Designing a minibinder against putative 2'-deoxynucleoside 5'-phosphate N-hydrolase 1

The chemical problem at this site is its mixed character. A largely helical surface presents tyrosine, tryptophan and leucine side chains among amides and charged groups, so a binder has to cover nonpolar area while accommodating the polar atoms beside it.

The target, putative 2'-deoxynucleoside 5'-phosphate N-hydrolase 1, has this sequence: MNLFFSASIRGGRDDVDLYADLINHLNRHGDVLTEHIGEQDVEAKEQAQGLTDADIYNQDVYWLREADAVIAEVTTPSLGVGYELGRAVAWDKPVLALYRPDADHELSAMVRGNPDVEVVEYETLDDARPTIDAFLSQHV

The starting binder has 68 residues, with an N-terminal loop and two helices facing the target: HINIENLTKEQRQEFKFKLIPLYRKLKRVLGELAAADEADAAEKRAQAEDTIRQIKEVFADMREAANQ

Predicted structure:
Amino acid sequence: MNLFFSASIRGGRDDVDLYADLINHLNRHGDVLTEHIGEQDVEAKEQAQGLTDADIYNQDVYWLREADAVIAEVTTPSLGVGYELGRAVAWDKPVLALYRPDADHELSAMVRGNPDVEVVEYETLDDARPTIDAFLSQHV
Amino acid sequence: HINIENLTKEQRQEFKFKLIPLYRKLKRVLGELAAADEADAAEKRAQAEDTIRQIKEVFADMREAANQ
């Protein structure tokens, strides 16, 4: 089973550890192959010298098309995440959006109001794990 | 650029078979590069660049298949 994980790296180092833990949990259910290409990481861009924006886009869309489900961390806003969620919904893929309520970032109505995106609020990794398991058991 | 909708499921599976080992190699090499000292970094960077080039070649073949 192919899983697409979508998240913004603009949330800083604390989010990096959280995303890694979420990805490790997802790997219990299937392959998360997009963890290296779907991220906007300065170090990854530096190592990917010669990748155009078109290359990144084509690779991202290919893996999104191959995914059986999409899990997104949407606490930190990202245009790329928003685009990926829109394409996933248009392809009738199951979409789970994980959101940590805090005062710094309000979740966009374009995500919260989308009936085809399951939005679940959480505070800790332990809160998120059973939600992920239930979502994947139901849809995959 | 690549019209993904023009690929059959069988074509996507064939490309996926080629891509998975390349992406796994890239993940490994990028992890080693992040941990490398200056003496090893050039070799790991060259391996990453070569792996990226091979991935780009697969996507070029995919574009040709999708565009006929």

All structures and outcomes here are inferred from computer predictions, and none is measured. Each variant is compared with the parent sequence, meaning the best design up to that point. Substitutions always refer to the binder.

1. The binder with Q13R and I55N is predicted to be a far weaker hit than the parent sequence. In the parent, Gln13 on helix 1 only grazes target Glu66, and Ile55 on helix 2 grazes target Gln59. The variant has no reliable bound pose. Such marginal contacts do not explain the loss, though a polar asparagine might disturb packing within the binder.

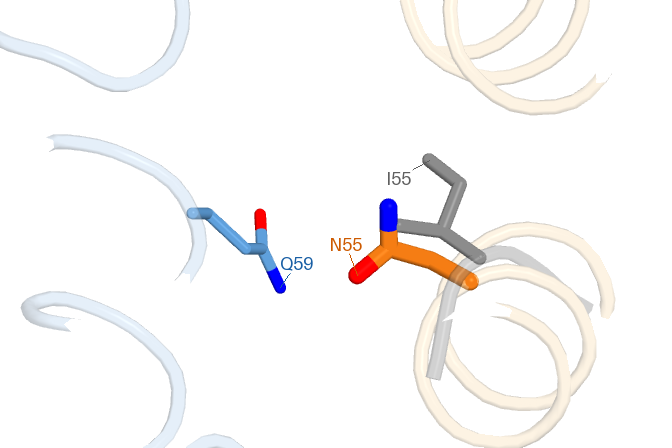
I55N near target Gln59, overlaid on the parent's pose, with the old side chain gray, the new one orange and target residues blue. These views use one predicted model apiece and draw its polar contacts as dashes; only those that persist from model to model count as bonds in the text.

2. The binder with K27E and L33F should bind much less avidly than the parent. On helix 1, Lys27 forms a salt bridge with target Glu35 and rests against target His36, while Leu33 touches target Gln47. The variant cannot be placed with confidence. Putting a carboxylate opposite Glu35 plausibly turns attraction into repulsion, although the bulkier Phe33 may contribute.

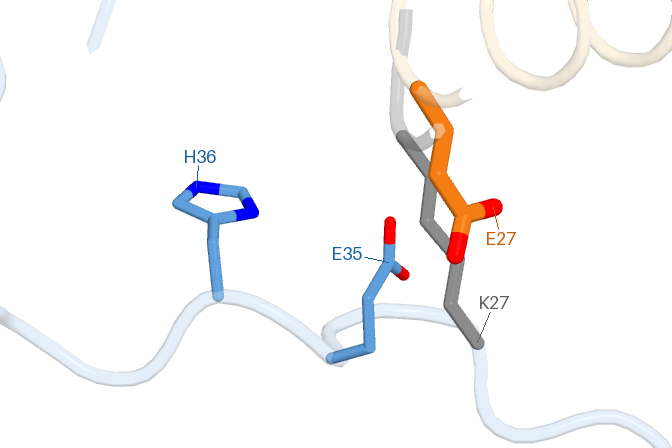
K27E with target Glu35 and His36.

3. When K27M and K56R are introduced, the modelled complex is much weaker. Methionine cannot replace the ion pair between Lys27 and target Glu35. Lys56, on helix 2, pairs with target Asp55, lies against target Leu51 and hydrogen-bonds to the backbone of target Gly50. Arginine keeps that charge but changes its shape. No dependable pose emerges to show which change matters.

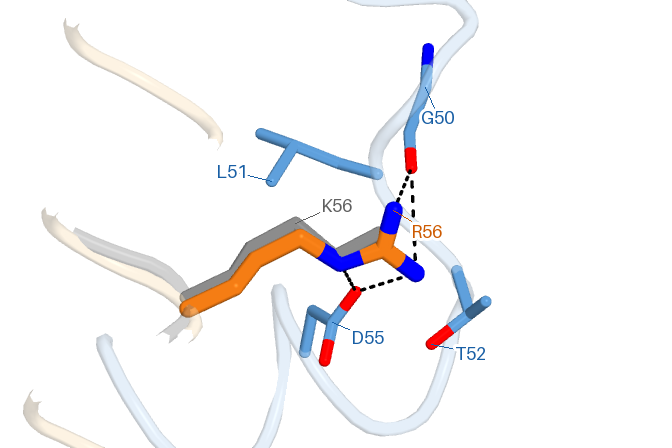
K56R with target Gly50, Leu51, Thr52 and Asp55.

4. With K16L and K27I, predicted binding comes out weaker than for the parent. Lys16, on helix 1, lies against target Trp63 and shares a backbone hydrogen bond with target Tyr62. The variant adopts a different pose, in which neither Leu16 nor Ile27 keeps a steady target contact. Removing two long, positive side chains may leave helix 1 poorly anchored on this rather acidic surface.

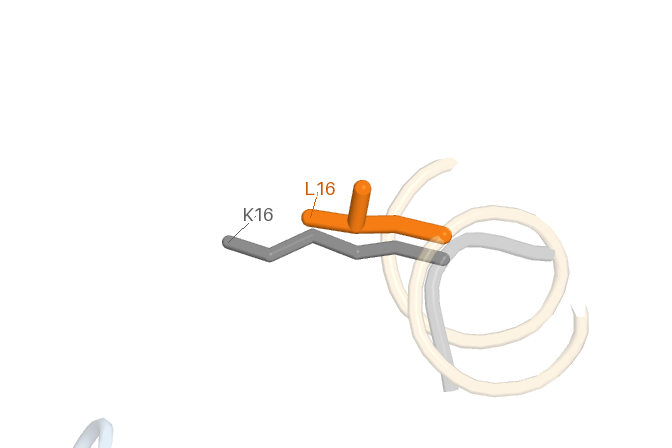
K16L with the parent overlaid on the variant's pose, where no target residue is near enough to draw.

5. K16V with L33N gives a far weaker predicted hit, with no trustworthy pose. Valine is short, branched and less suited to a helix, so it may miss the contact Lys16 makes with target Trp63. Asparagine also offers less nonpolar surface than Leu33 presents to target Gln47.

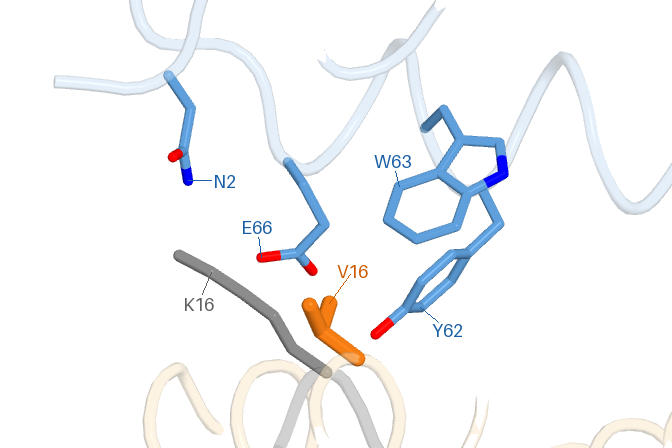
K16V with target Tyr62, Trp63 and Glu66.

6. The binder with Y23F and L33Q is expected to bind far less avidly. Tyr23, on helix 1, sits against target Ile37 and Trp63 and hydrogen-bonds to target Gln59 and Trp63. Phenylalanine keeps the ring but lacks the hydroxyl, a plausible reason why no convincing pose is found. However, Leu33 has now been replaced in three losing variants, so its role stays open.

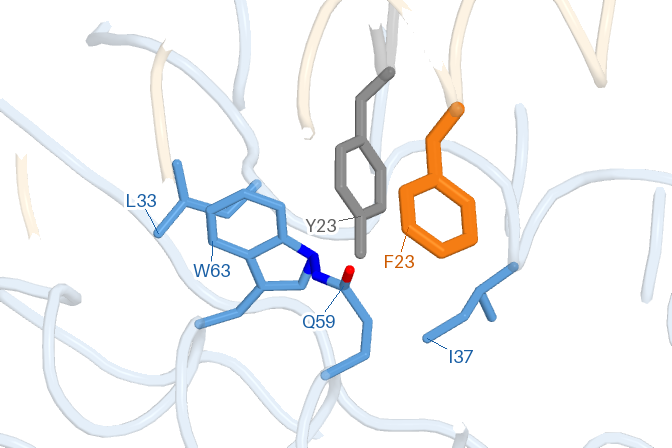
Y23F with target Leu33, Ile37, Gln59 and Trp63.

7. Introducing Y23I and K27R makes the predicted complex much weaker and leaves its geometry uncertain. Isoleucine gives up both the ring and the hydroxyl that Tyr23 brings to target Gln59 and Trp63. Arginine could in principle still pair with target Glu35, but retaining that charge is not enough in this combination.

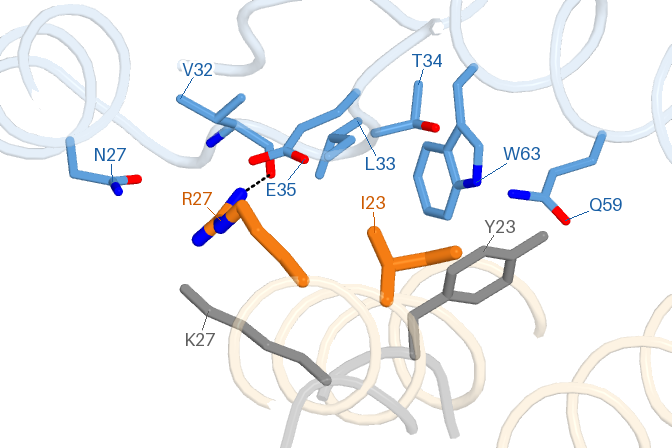
Y23I and K27R with target Glu35, Gln59 and Trp63.

8. With K27S and R45M, computed binding falls far below the parent's, and no pose is reliable. Serine has neither the reach nor the charge that Lys27 offers target Glu35. Arg45, on helix 2, only skims target Glu46 and Gln47, although losing it removes another positive charge near an acidic region.

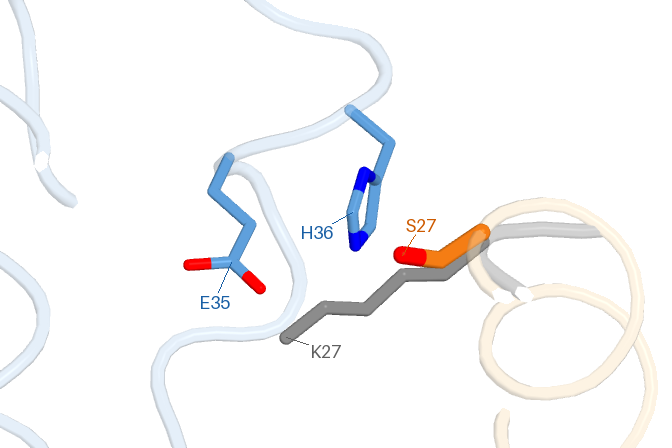
K27S near target Glu35 and His36, overlaid on the parent's pose.

9. The binder carrying F59A and M62F is a much weaker hit in the prediction. On helix 2, Phe59 and Met62 both press against target Tyr62, and Phe59 also meets target Gln59. Alanine probably leaves a gap that a rigid ring one turn along cannot fill, though there is no dependable pose to confirm this.

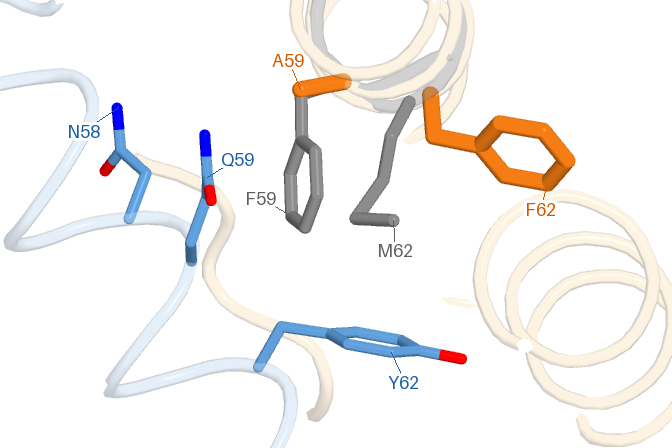
F59A and M62F near target Asn58, Gln59 and Tyr62, overlaid on the parent's pose.

10. The binder with I52E and I55H should bind much less avidly. Ile52, on helix 2, makes a hydrophobic contact with target Leu51, and Ile55 lies at the edge of target Gln59. The variant finds no clear placement. Burying a carboxylate against leucine would be costly, and two polar replacements could also loosen the binder's own packing.

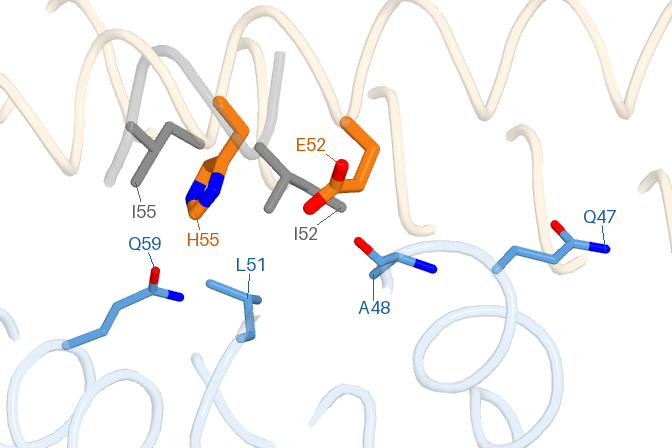
I52E and I55H with target Gln47, Leu51 and Gln59.

11. When L19K and K56M are introduced, the modelled complex is far weaker, with no credible pose. Leu19, on helix 1, nestles against target Tyr62 and Trp63, where a charged amine would probably be hard to bury. Met56 also gives up the salt bridge to target Asp55, but the two effects cannot be separated.

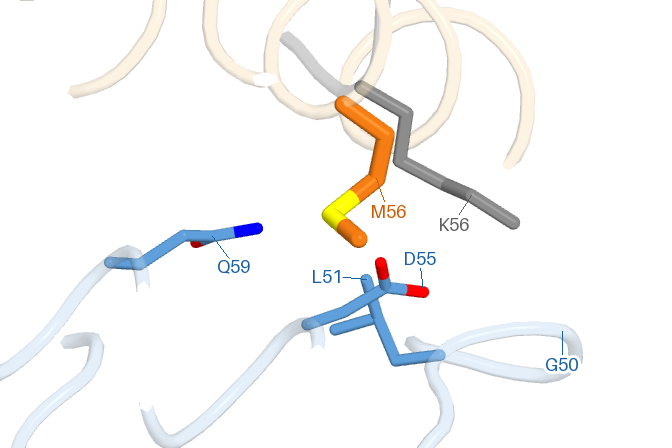
K56M near target Gly50, Leu51, Asp55 and Gln59, overlaid on the parent's pose.

12. With H1N and I2L, predicted binding comes out stronger, and this becomes the parent sequence. In the N-terminal loop, His1 rests on target Ala54, whereas Asn1 only brushes target Ala54 and Asn58. Leu2 keeps Ile2's contact with target Asn58 but loses the backbone hydrogen bond. Elsewhere, Ile4 gains target Val61 and Phe59 gains target Asn58, while Tyr23 loses target Ile37. The edited residues' own contacts do not explain the gain, which may come from their neighbours settling differently.

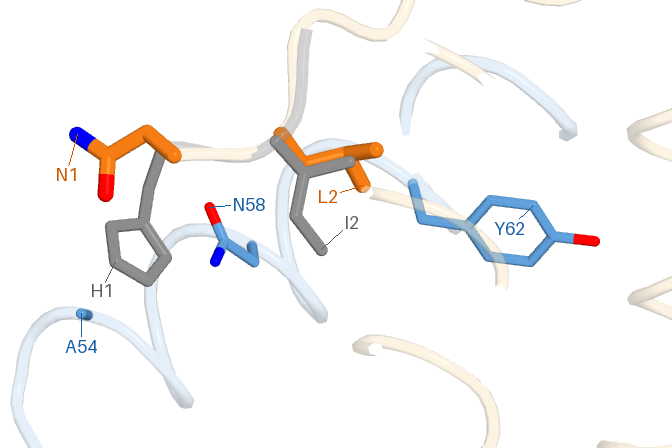
H1N and I2L with target Ala54, Asn58 and Tyr62.

13. Adding L19K and E49F gives a far weaker predicted hit than the new parent, and the pose is unresolved. Glu49, on helix 2, has no steady target contact to lose. Since Lys19 now appears in two losing variants with different partners, a charge against target Tyr62 and Trp63 is the likelier cause.

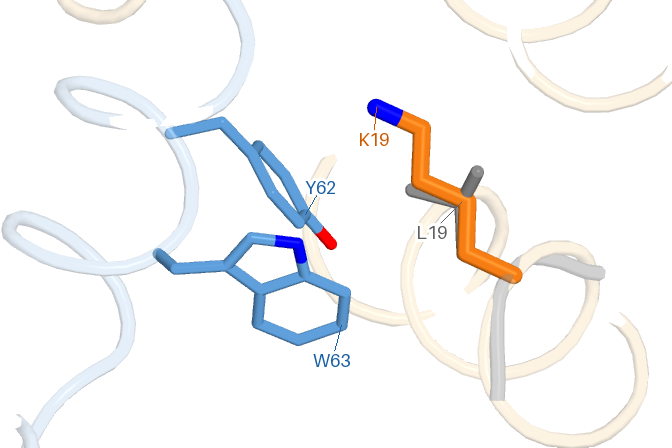
L19K near target Tyr62 and Trp63, overlaid on the parent's pose.

14. The binder with L19M and F59M is expected to bind much less avidly. Leu19 and Phe59 both touch target Tyr62, with Phe59 also covering target Asn58 and Gln59. Both positions stay nonpolar, yet no reliable pose results. This suggests that shape matters here, and that flexible methionines stand in poorly for a branched chain and a flat ring.

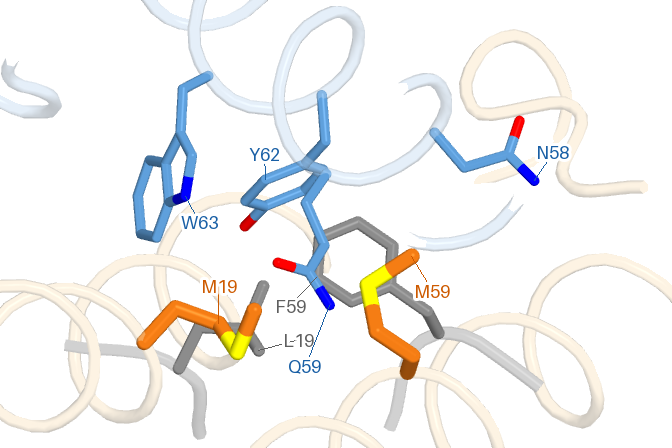
L19M and F59M with target Asn58, Gln59, Tyr62 and Trp63.

15. When L2I and L19F are introduced, the predicted complex is much weaker and cannot be confidently placed. L2I restores the starting residue beside target Asn58, which is compatible with a bound pose in the original design. Suspicion therefore falls mainly on Phe19, whose ring may fit poorly where leucine meets target Tyr62 and Trp63.

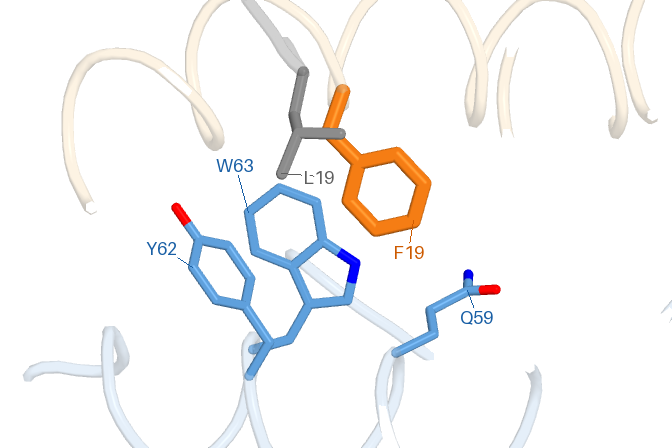
L19F with target Gln59, Tyr62 and Trp63.

16. With L2E and K56F, computed binding comes out stronger, and both substitutions join the parent sequence. Where Leu2 simply leans on target Asn58, Glu2 makes a backbone hydrogen bond with it and touches target Ala54. Phe56 loses the lysine's salt bridge to target Asp55, but still lies against target Leu51 and Asp55 and adds target Gln59. The pose shifts: Ile4 trades target Val61, Arg65 and Trp91 for target Asn58, and Glu5 gains a hydrogen bond to target Tyr57 and a backbone one with target Arg65. The ring's broader coverage and the reseated loop may both help, but neither substitution is tested alone.

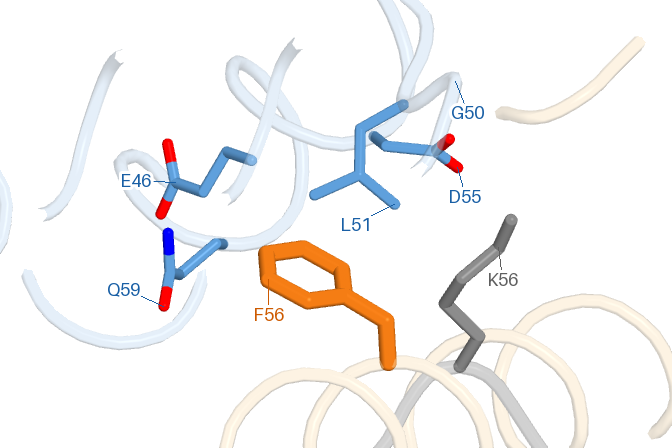
K56F with target Gly50, Leu51, Asp55 and Gln59.

17. The binder with N3D and E49K is predicted to be a far weaker hit than the parent, with no dependable pose. Asn3, in the loop, only grazes target Asn58, and Glu49 has no steady target partner. These contacts do not account for the loss. Changed charge interactions within the binder are one possibility.

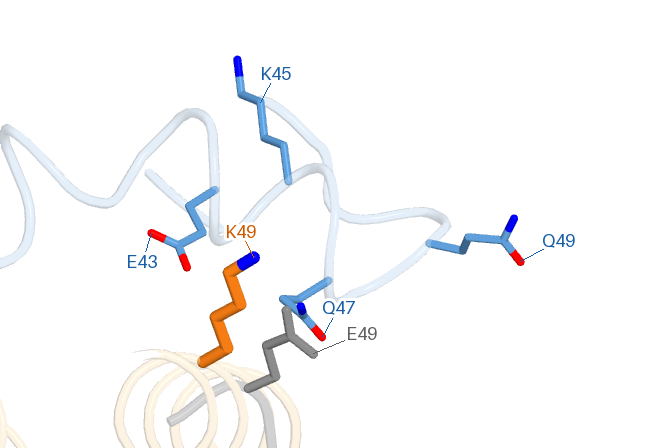
E49K with target Glu43, Lys45, Gln47 and Gln49.

The best design overall is variant 16, which differs from the start by H1N, I2E and K56F. Its interface is modelled with confidence, and its predicted binding is far stronger than the starting binder's.

Its sequence is: NENIENLTKEQRQEFKFKLIPLYRKLKRVLGELAAADEADAAEKRAQAEDTIRQIFEVFADMREAANQ

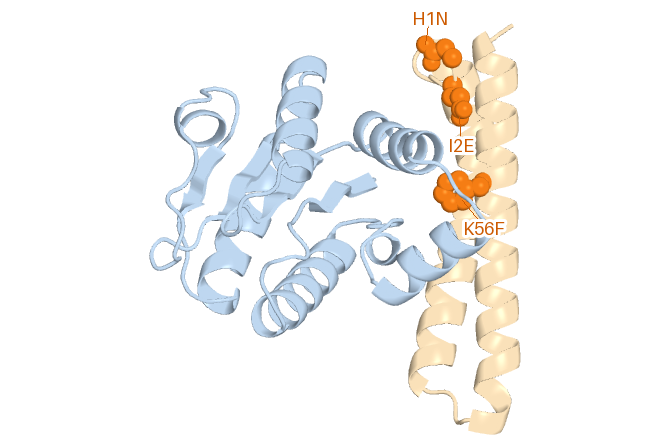
The whole final complex, with the target pale blue, the binder pale orange and side chains that differ from the start as orange spheres.

What does this target want from a binder? The predictions favor well-fitted hydrophobic packing around target Tyr62 and Trp63, supplied by binder Leu19, Phe59 and Met62. They also favor tyrosine at binder position 23, combining a ring with hydrogen bonds to target Gln59 and Trp63.

Around that centre, long positive side chains meet the target's acids: binder Arg12 and Lys16 pair with Glu66, Arg24 with Asp31, Lys27 with Glu35, and Arg63 with Asp55. Binder position 56 accommodates an aromatic ring over target Leu51 and Gln59, at least alongside Glu2. In the binder's loop, Glu2 and Ile4 lie against target Asn58, while Glu5 hydrogen-bonds to target Tyr57 and pairs with target Arg87.

The predictions argue against charge or altered shape at binder position 19, losing the hydroxyl at 23 or the ring at 59, placing a carboxylate at 52, and replacing Lys16 or Lys27. Even positions with little target contact are not necessarily free to change. Because every variant carries two substitutions, these preferences remain inferences, best supported where losses recur, as at positions 19 and 27.